The target was UhpA, a transcriptional regulatory protein from Escherichia coli.

Target sequence: MITVALIDDHLIVRSGFAQLLGLEPDLQVVAEFGSGREALAGLPGRGVQVCICDISMPDISGLELLSQLPKGMATIMLSVHDSPALVEQALNAGARGFLSKRCSPDELIAAVHTVATGGCYLTPDIAIKLASGRQDPLTKRERQVAEKLAQGMAVKEIAAELGLSPKTVHVHRANLMEKLGVSNDVELARRMFDGW

The site centred on a largely hydrophobic helical surface comprising UhpA Ile12, Val13, Gly16, Phe17, Leu20 and Leu23, with Pro105 and Ile109 nearby. His10, Gln19, Glu24, Arg102 and Asp106 supplied polar and charged groups. The starting design, a 72-residue minibinder, met this site with two helices.

Starting sequence: MLERIRRPIVGFGRLHRRLMGELAAAGSRARAAELAMLADQAAFFYDFFSEHLVAQQPRNRARARRGLPPRQ

Computed backbone of the complex, before any changes:
Amino acid sequence: MITVALIDDHLIVRSGFAQLLGLEPDLQVVAEFGSGREALAGLPGRGVQVCICDISMPDISGLELLSQLPKGMATIMLSVHDSPALVEQALNAGARGFLSKRCSPDELIAAVHTVATGGCYLTPDIAIKLASGRQDPLTKRERQVAEKLAQGMAVKEIAAELGLSPKTVHVHRANLMEKLGVSNDVELARRMFDGW
Amino acid sequence: MLERIRRPIVGFGRLHRRLMGELAAAGSRARAAELAMLADQAAFFYDFFSEHLVAQQPRNRARARRGLPPRQ
Repeated sequence: MITVALIDDHLIVRSGFAQLLGLEPDLQVVAEFGSGREALAGLPGRGVQVCICDISMPDISGLELLSQLPKGMATIMLSVHDSPALVEQALNAGARGFLSKRCSPDELIAAVHTVATGGCYLTPDIAIKLASGRQDPLTKRERQVAEKLAQGMAVKEIAAELGLSPKTVHVHRANLMEKLGVSNDVELARRMFDGW
Repeated sequence: MLERIRRPIVGFGRLHRRLMGELAAAGSRARAAELAMLADQAAFFYDFFSEHLVAQQPRNRARARRGLPPRQ
């Protein structure tokens, strides 16, 4: 039996998720709170395993609340917004999951099980966006230069192909190497083939 | 068990209709955005419980055991 708390300032959202989760035989919603302050007062000592918490609350945002919640409880953030920056903020603040308020019921149930066992849950779409952003620190020009360097092209050849001066290509090479933490073209090629 | 599925259908259906009426009369963009979000959530829960009820019909439970999609 996985014990769950819901924190959301909208009764509609809270009631709907409580009823949805209540259909699952191995989940039990044991607490509901309409504000961050109510949650801080009511959660200590209850032994709740999973907290599902809205980000956008008027008194305390869900992100601020994360630092004040009882330790040992896994928190899933809910939001109508799922930008990569917001997701990263939530994970850095200690959230173990992030979902849209329009997530499928199956995704919410899977997230509860995953975080209850010590895992982290993101929907596949969010996970792909986050991985792509973390893996591509390069500008468009820097990527073009990096790809051709990894193919073994000389700077002069790259400059001619891209319509740039060799000096400009050297600037792009220096910048991309610093960004990727590599020192030479061999390291660059290896980094790019291993999944940048 | 069926009542735990049917009751939300009725409740969220009524709620959705009410919220759509309030949205049409909303006096500000912020209020309209909040009402639209809530109406979307009510519709989401209405659809979920409605689909779950269909899946619980005896012929659809038999179809699921055979790996077939539900019929209305």

All structures and outcomes here were computed, and none was measured in a laboratory.

## Round 1: positions 38 and 55

The mutations p.Leu38Gln and p.Ala55Ile changed binder helix 2. Leu38 had rested against UhpA His10 and Ile12, while Ala55 had no stable partner. Computed binding went up sharply, and this became the running best.

Gln38 kept the Ile12 contact, and Ile55 reached UhpA Asp106. The binder also shifted, its Asp40 forming a salt bridge with UhpA Arg102. This repositioning may have mattered more than either new side chain's own contacts.

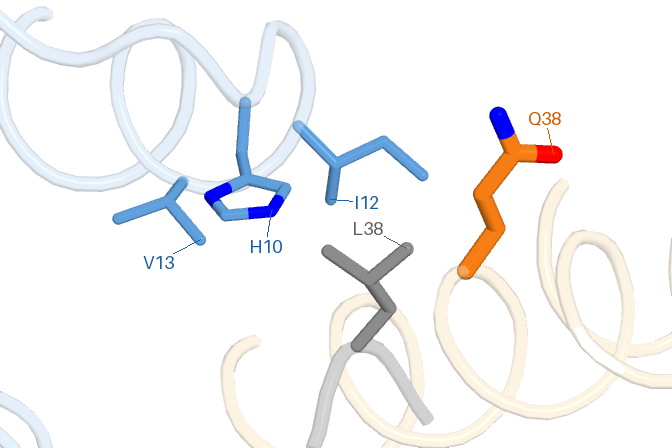
The p.Leu38Gln mutation, with the old side chain gray, the new one orange, and UhpA His10, Ile12 and Val13 blue. Here and below, any dashes link polar atoms that lie close in one sampled model; the discussion ignores those that don't recur across predictions.

## Round 2: position 52

In helix 2, p.His52Tyr replaced a histidine lying against UhpA Leu20 and Pro105. The variant scored slightly above the running best and took its place.

Tyr52 retained those partners, reached UhpA Leu23 and Ile109, and hydrogen-bonded to Glu24. The larger ring probably covered the hydrophobic patch more fully, while its hydroxyl suited the acidic edge.

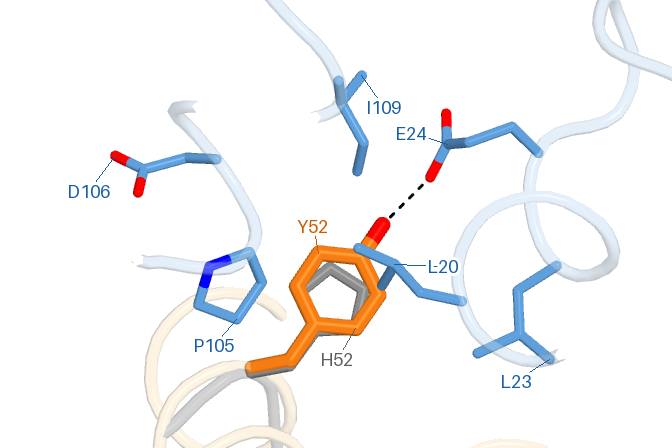
The p.His52Tyr mutation among UhpA Leu20, Leu23, Glu24, Pro105 and Ile109.

## Round 3: positions 41 and 51

Next came p.Gln41Leu and p.Glu51Val, both in helix 2. Gln41 had touched UhpA Ile12, Val13 and Trp196, and Glu51 had touched Pro105. The pair was predicted to weaken binding and was dropped.

Leu41 exchanged Trp196 for UhpA His10, and the shorter Val51 only grazed Pro105. Losing either the amide at 41 or the reach at 51 could have been responsible.

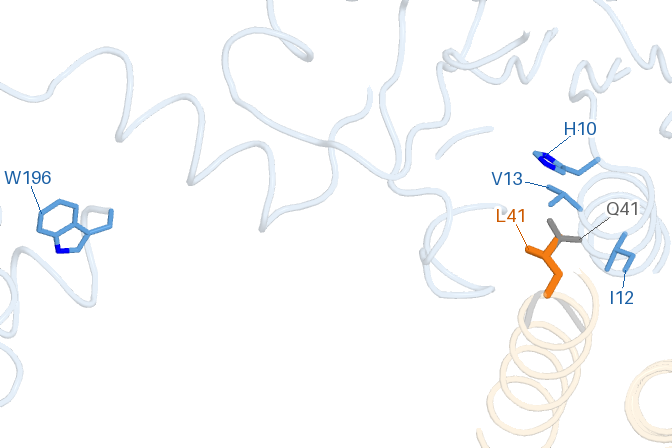
The p.Gln41Leu mutation beside UhpA His10, Ile12, Val13 and Trp196.

## Round 4: positions 8 and 56

This round combined p.Pro8Arg in helix 1 with p.Gln56Glu in helix 2. Pro8 had brushed UhpA Gln19, and Gln56 had made no lasting contact. Computed binding hardly moved, so the running best stayed.

Arg8 settled against Gln19, but Glu56 placed a negative charge near UhpA Asp106. Better packing and repulsion may have cancelled, or both may have been minor.

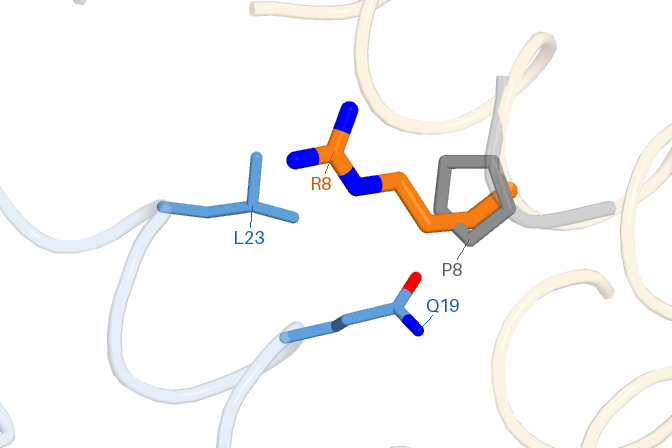
The p.Pro8Arg mutation near UhpA Gln19 and Leu23.

## Round 5: positions 15 and 19

Helix 1 received p.Leu15Met and p.Leu19Val. Leu15 had leaned on UhpA Ile12, which Leu19 only skimmed. The variant scored about level with the running best and was not kept.

Met15 preserved the contact, whereas Val19 fell short. Another sizeable hydrophobic residue apparently served at 15, and the marginal contact at 19 seemed dispensable.

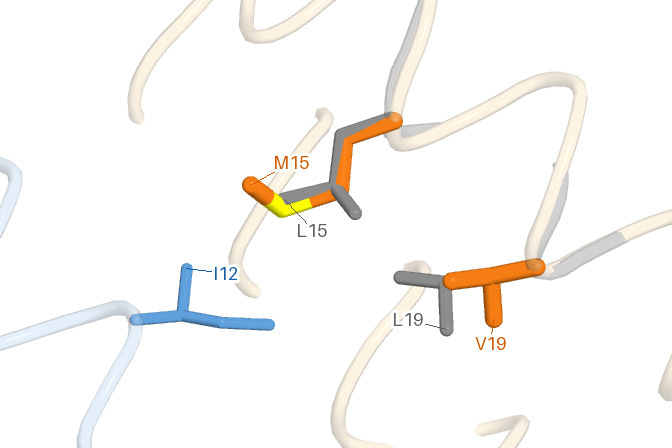
The p.Leu15Met and p.Leu19Val mutations with UhpA Ile12.

## Round 6: positions 41 and 52

Here p.Gln41Glu accompanied p.Tyr52Phe. Gln41 had sat against UhpA Ile12, Val13 and Trp196, while Tyr52 had covered the patch around Leu20 and bonded to Glu24. Computed binding went down, and the running best stood.

Phe52 kept the hydrophobic contacts but lacked the hydroxyl for Glu24. Glu41 gained a hydrogen bond to UhpA His10, yet held a charge against nonpolar Ile12 and Val13. The missing hydroxyl, the cost of taking a carboxylate out of water, or both could explain the decline.

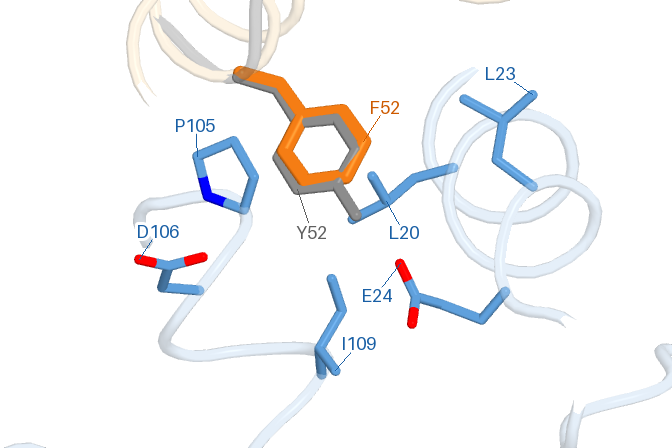
The p.Tyr52Phe mutation among UhpA Leu20, Leu23, Glu24, Pro105 and Ile109.

## Round 7: positions 8 and 51

The mutations p.Pro8Ser and p.Glu51His replaced the proline that grazed UhpA Gln19 and the glutamate resting on Pro105. Predicted binding was essentially unchanged, and neither was carried forward.

Ser8 hydrogen-bonded to Gln19, and His51 maintained the Pro105 contact. A surface hydrogen bond competes with water, which may be why this one brought no evident benefit.

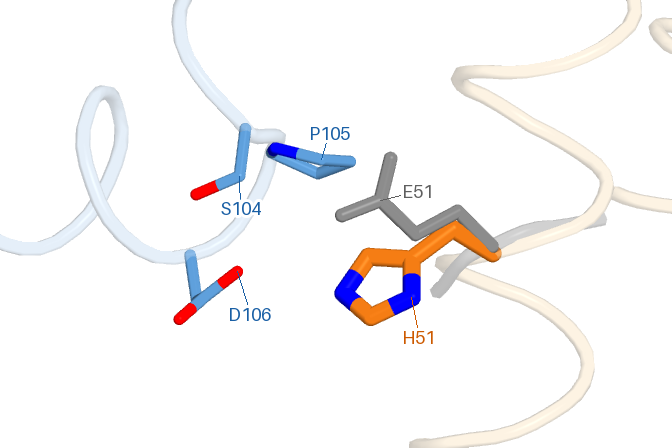
The p.Glu51His mutation beside UhpA Ser104, Pro105 and Asp106.

## Round 8: positions 8 and 48

The p.Pro8Arg mutation returned near UhpA Gln19, now with p.Phe48Met in helix 2. Phe48 had nestled against UhpA Phe17, Leu20, Ser104 and Pro105. The design scored roughly even with the running best, which remained in place.

Met48 held only Leu20 and Pro105, while Arg8 hydrogen-bonded to Gln19 and binder Phe44 picked up Phe17. Flexible methionine seemed a tolerable substitute, although these other gains may have masked a cost.

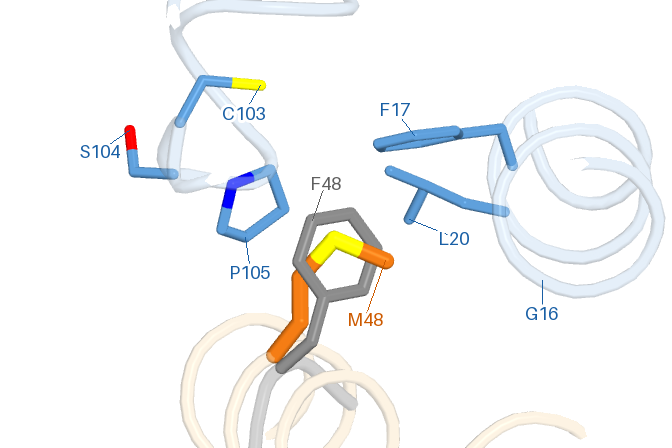
The p.Phe48Met mutation among UhpA Phe17, Leu20, Ser104 and Pro105.

## Round 9: positions 4 and 48

This round paired p.Arg4Ile with p.Phe48Gln. Arg4, in helix 1, had hydrogen-bonded to the backbone of UhpA Gly22 and touched Leu23, and Phe48 had occupied the surface between Phe17 and Pro105. Computed binding went down steeply, and the pair was discarded.

The binder could no longer be placed reliably, so no new contacts could be read. Plausibly, a polar amide suited the hydrophobic centre poorly, and isoleucine could not reproduce arginine's hydrogen bond.

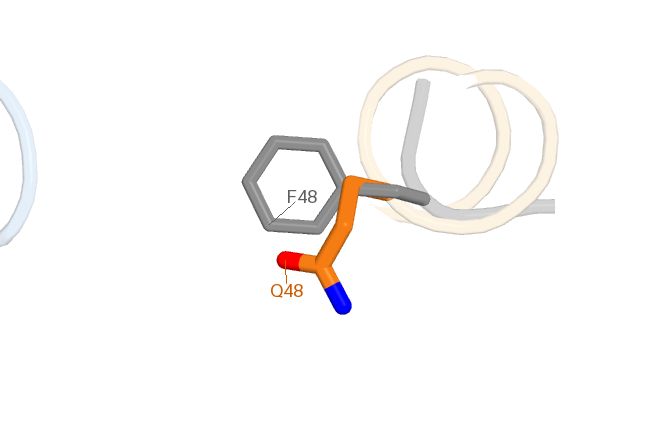
The p.Phe48Gln mutation, with the old binder overlaid on the new pose and no UhpA residue close enough to draw.

## Round 10: positions 55 and 58

Further along helix 2, p.Ile55Ala restored the original alanine alongside p.Pro58Ala. Ile55 by then only brushed UhpA Asp106, and Pro58 had no consistent partner. The pair was predicted to strengthen binding slightly, giving a new running best.

Neither alanine made much contact, but binder Arg59 gained a salt bridge with Asp106. Removing proline may have regularised the helix and positioned that arginine, though the mutations were not tested separately.

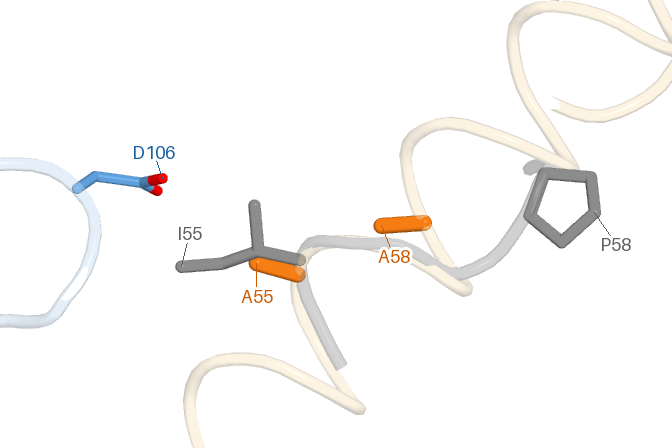
The p.Ile55Ala and p.Pro58Ala mutations with UhpA Asp106.

## Round 11: positions 41 and 44

Helix 2 next carried p.Gln41Leu and p.Phe44Arg. Gln41 had contacted UhpA His10, Ile12 and Val13, and Phe44 had lain against Arg102. The variant scored far below the running best and was set aside.

Leu41 moved to UhpA Lys101, while Arg44 stayed beside Arg102, bringing positive charges together. Repulsion probably contributed, as may the loss of position 41's usual partners.

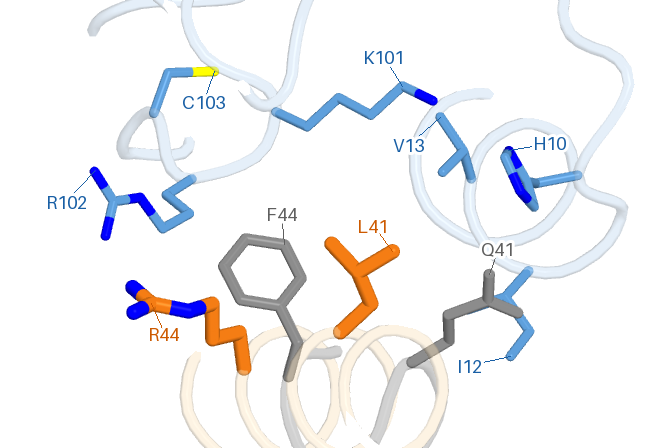
The p.Gln41Leu and p.Phe44Arg mutations with UhpA His10, Ile12, Val13, Lys101 and Arg102.

## Round 12: position 26

The mutation p.Ala26Thr altered a binder loop residue with no regular target contact. Computed binding held about steady, and the running best was retained.

Thr26 likewise found no partner. Contacts appeared elsewhere with UhpA Arg190 and Trp196, outside the main site, without apparent benefit.

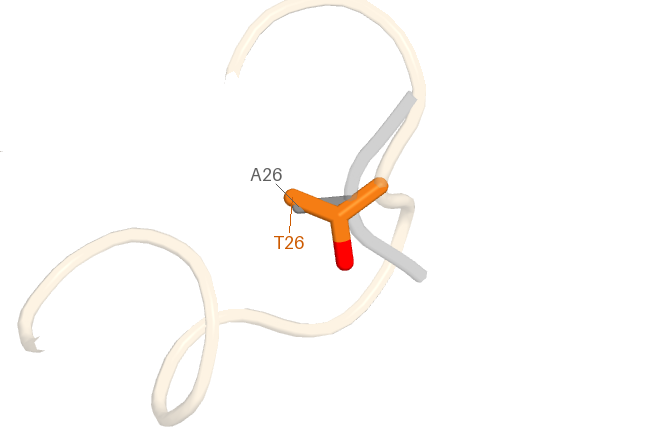
The p.Ala26Thr mutation, with the old binder overlaid on the new pose and no UhpA residue near enough to show.

## Round 13: positions 37 and 48

In helix 2, p.Met37Gln joined p.Phe48Leu. Met37 had touched UhpA His10, and Phe48 had spanned Phe17, Leu20, Ser104 and Pro105. Together they were predicted to weaken binding, so neither was kept.

Gln37 left His10 for UhpA Trp196. Leu48 lost Phe17 and Ser104, and binder Tyr52 lost Leu20. Branched leucine may have fitted less well than phenylalanine or methionine, though position 37 could share the blame.

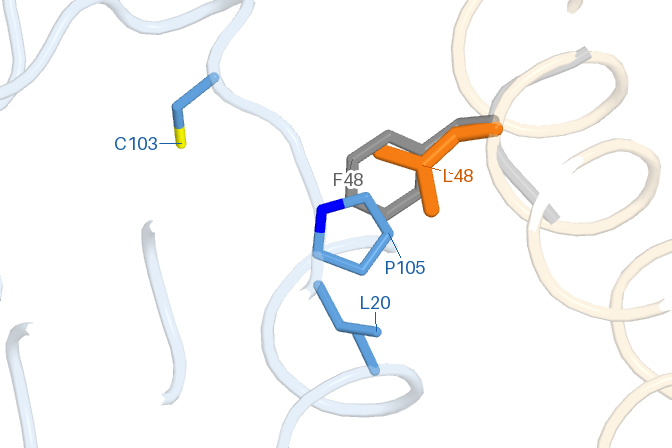
The p.Phe48Leu mutation near UhpA Leu20, Cys103 and Pro105, with the old binder overlaid on the new pose.

## Round 14: positions 4 and 48

The mutations p.Arg4Tyr and p.Phe48Val replaced the arginine at UhpA Gly22 and Leu23 and the ring between Phe17 and Pro105. The result scored below the running best and was rejected.

Tyr4 lost the backbone hydrogen bond and scarcely reached Leu23. Val48 touched only UhpA Leu20 and Pro105, and binder Tyr52 again lost Leu20. Valine was probably too small, but its effect could not be separated from that of Tyr4.

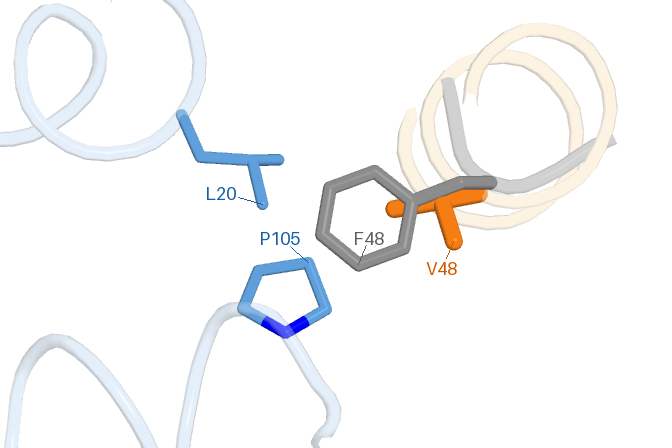
The p.Phe48Val mutation near UhpA Leu20 and Pro105, with the old binder overlaid on the new pose.

## What the predictions favored

The best design overall came from round 10 and scored far above the start, with a confidently predicted interface. It carried p.Leu38Gln, p.His52Tyr and p.Pro58Ala.

Final sequence: MLERIRRPIVGFGRLHRRLMGELAAAGSRARAAELAMQADQAAFFYDFFSEYLVAQQARNRARARRGLPPRQ

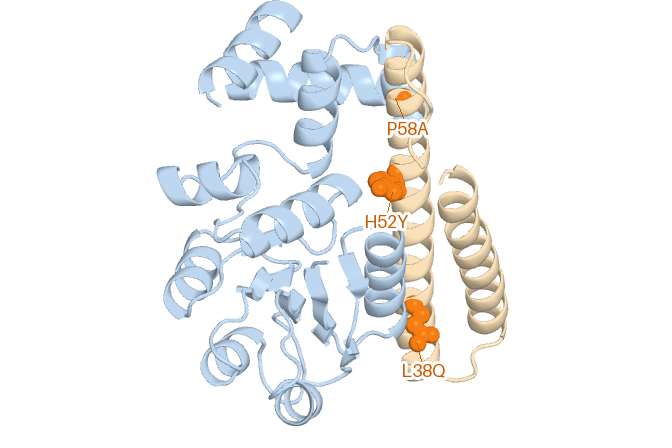
The final complex, with UhpA pale blue, the binder pale orange, and side chains that differ from the start as orange spheres.

The predictions favored an aromatic face on binder helix 2, with Phe45, Phe48, Phe49 and Tyr52 covering the target's hydrophobic centre. Tyrosine at 52, combining a ring with a hydroxyl for UhpA Glu24, was the only improvement isolated by a single mutation. Position 48 appeared to need a large hydrophobic residue, either phenylalanine or possibly methionine.

Around that core, the favored design placed neutral Gln38 and Gln41 by UhpA Ile12, Asp40 and Phe44 by UhpA Arg102, and Arg59 by UhpA Asp106. Binder helix 1 added Arg4 for the target's Gly22 backbone and hydrophobic side chains at 12 and 15, while positions 8 and 19 seemed permissive.

On the less certain evidence of paired mutations, the predictions disfavored a positive charge at binder position 44, leucine or glutamate at 41, replacement of Arg4, and polar or smaller branched side chains at 48.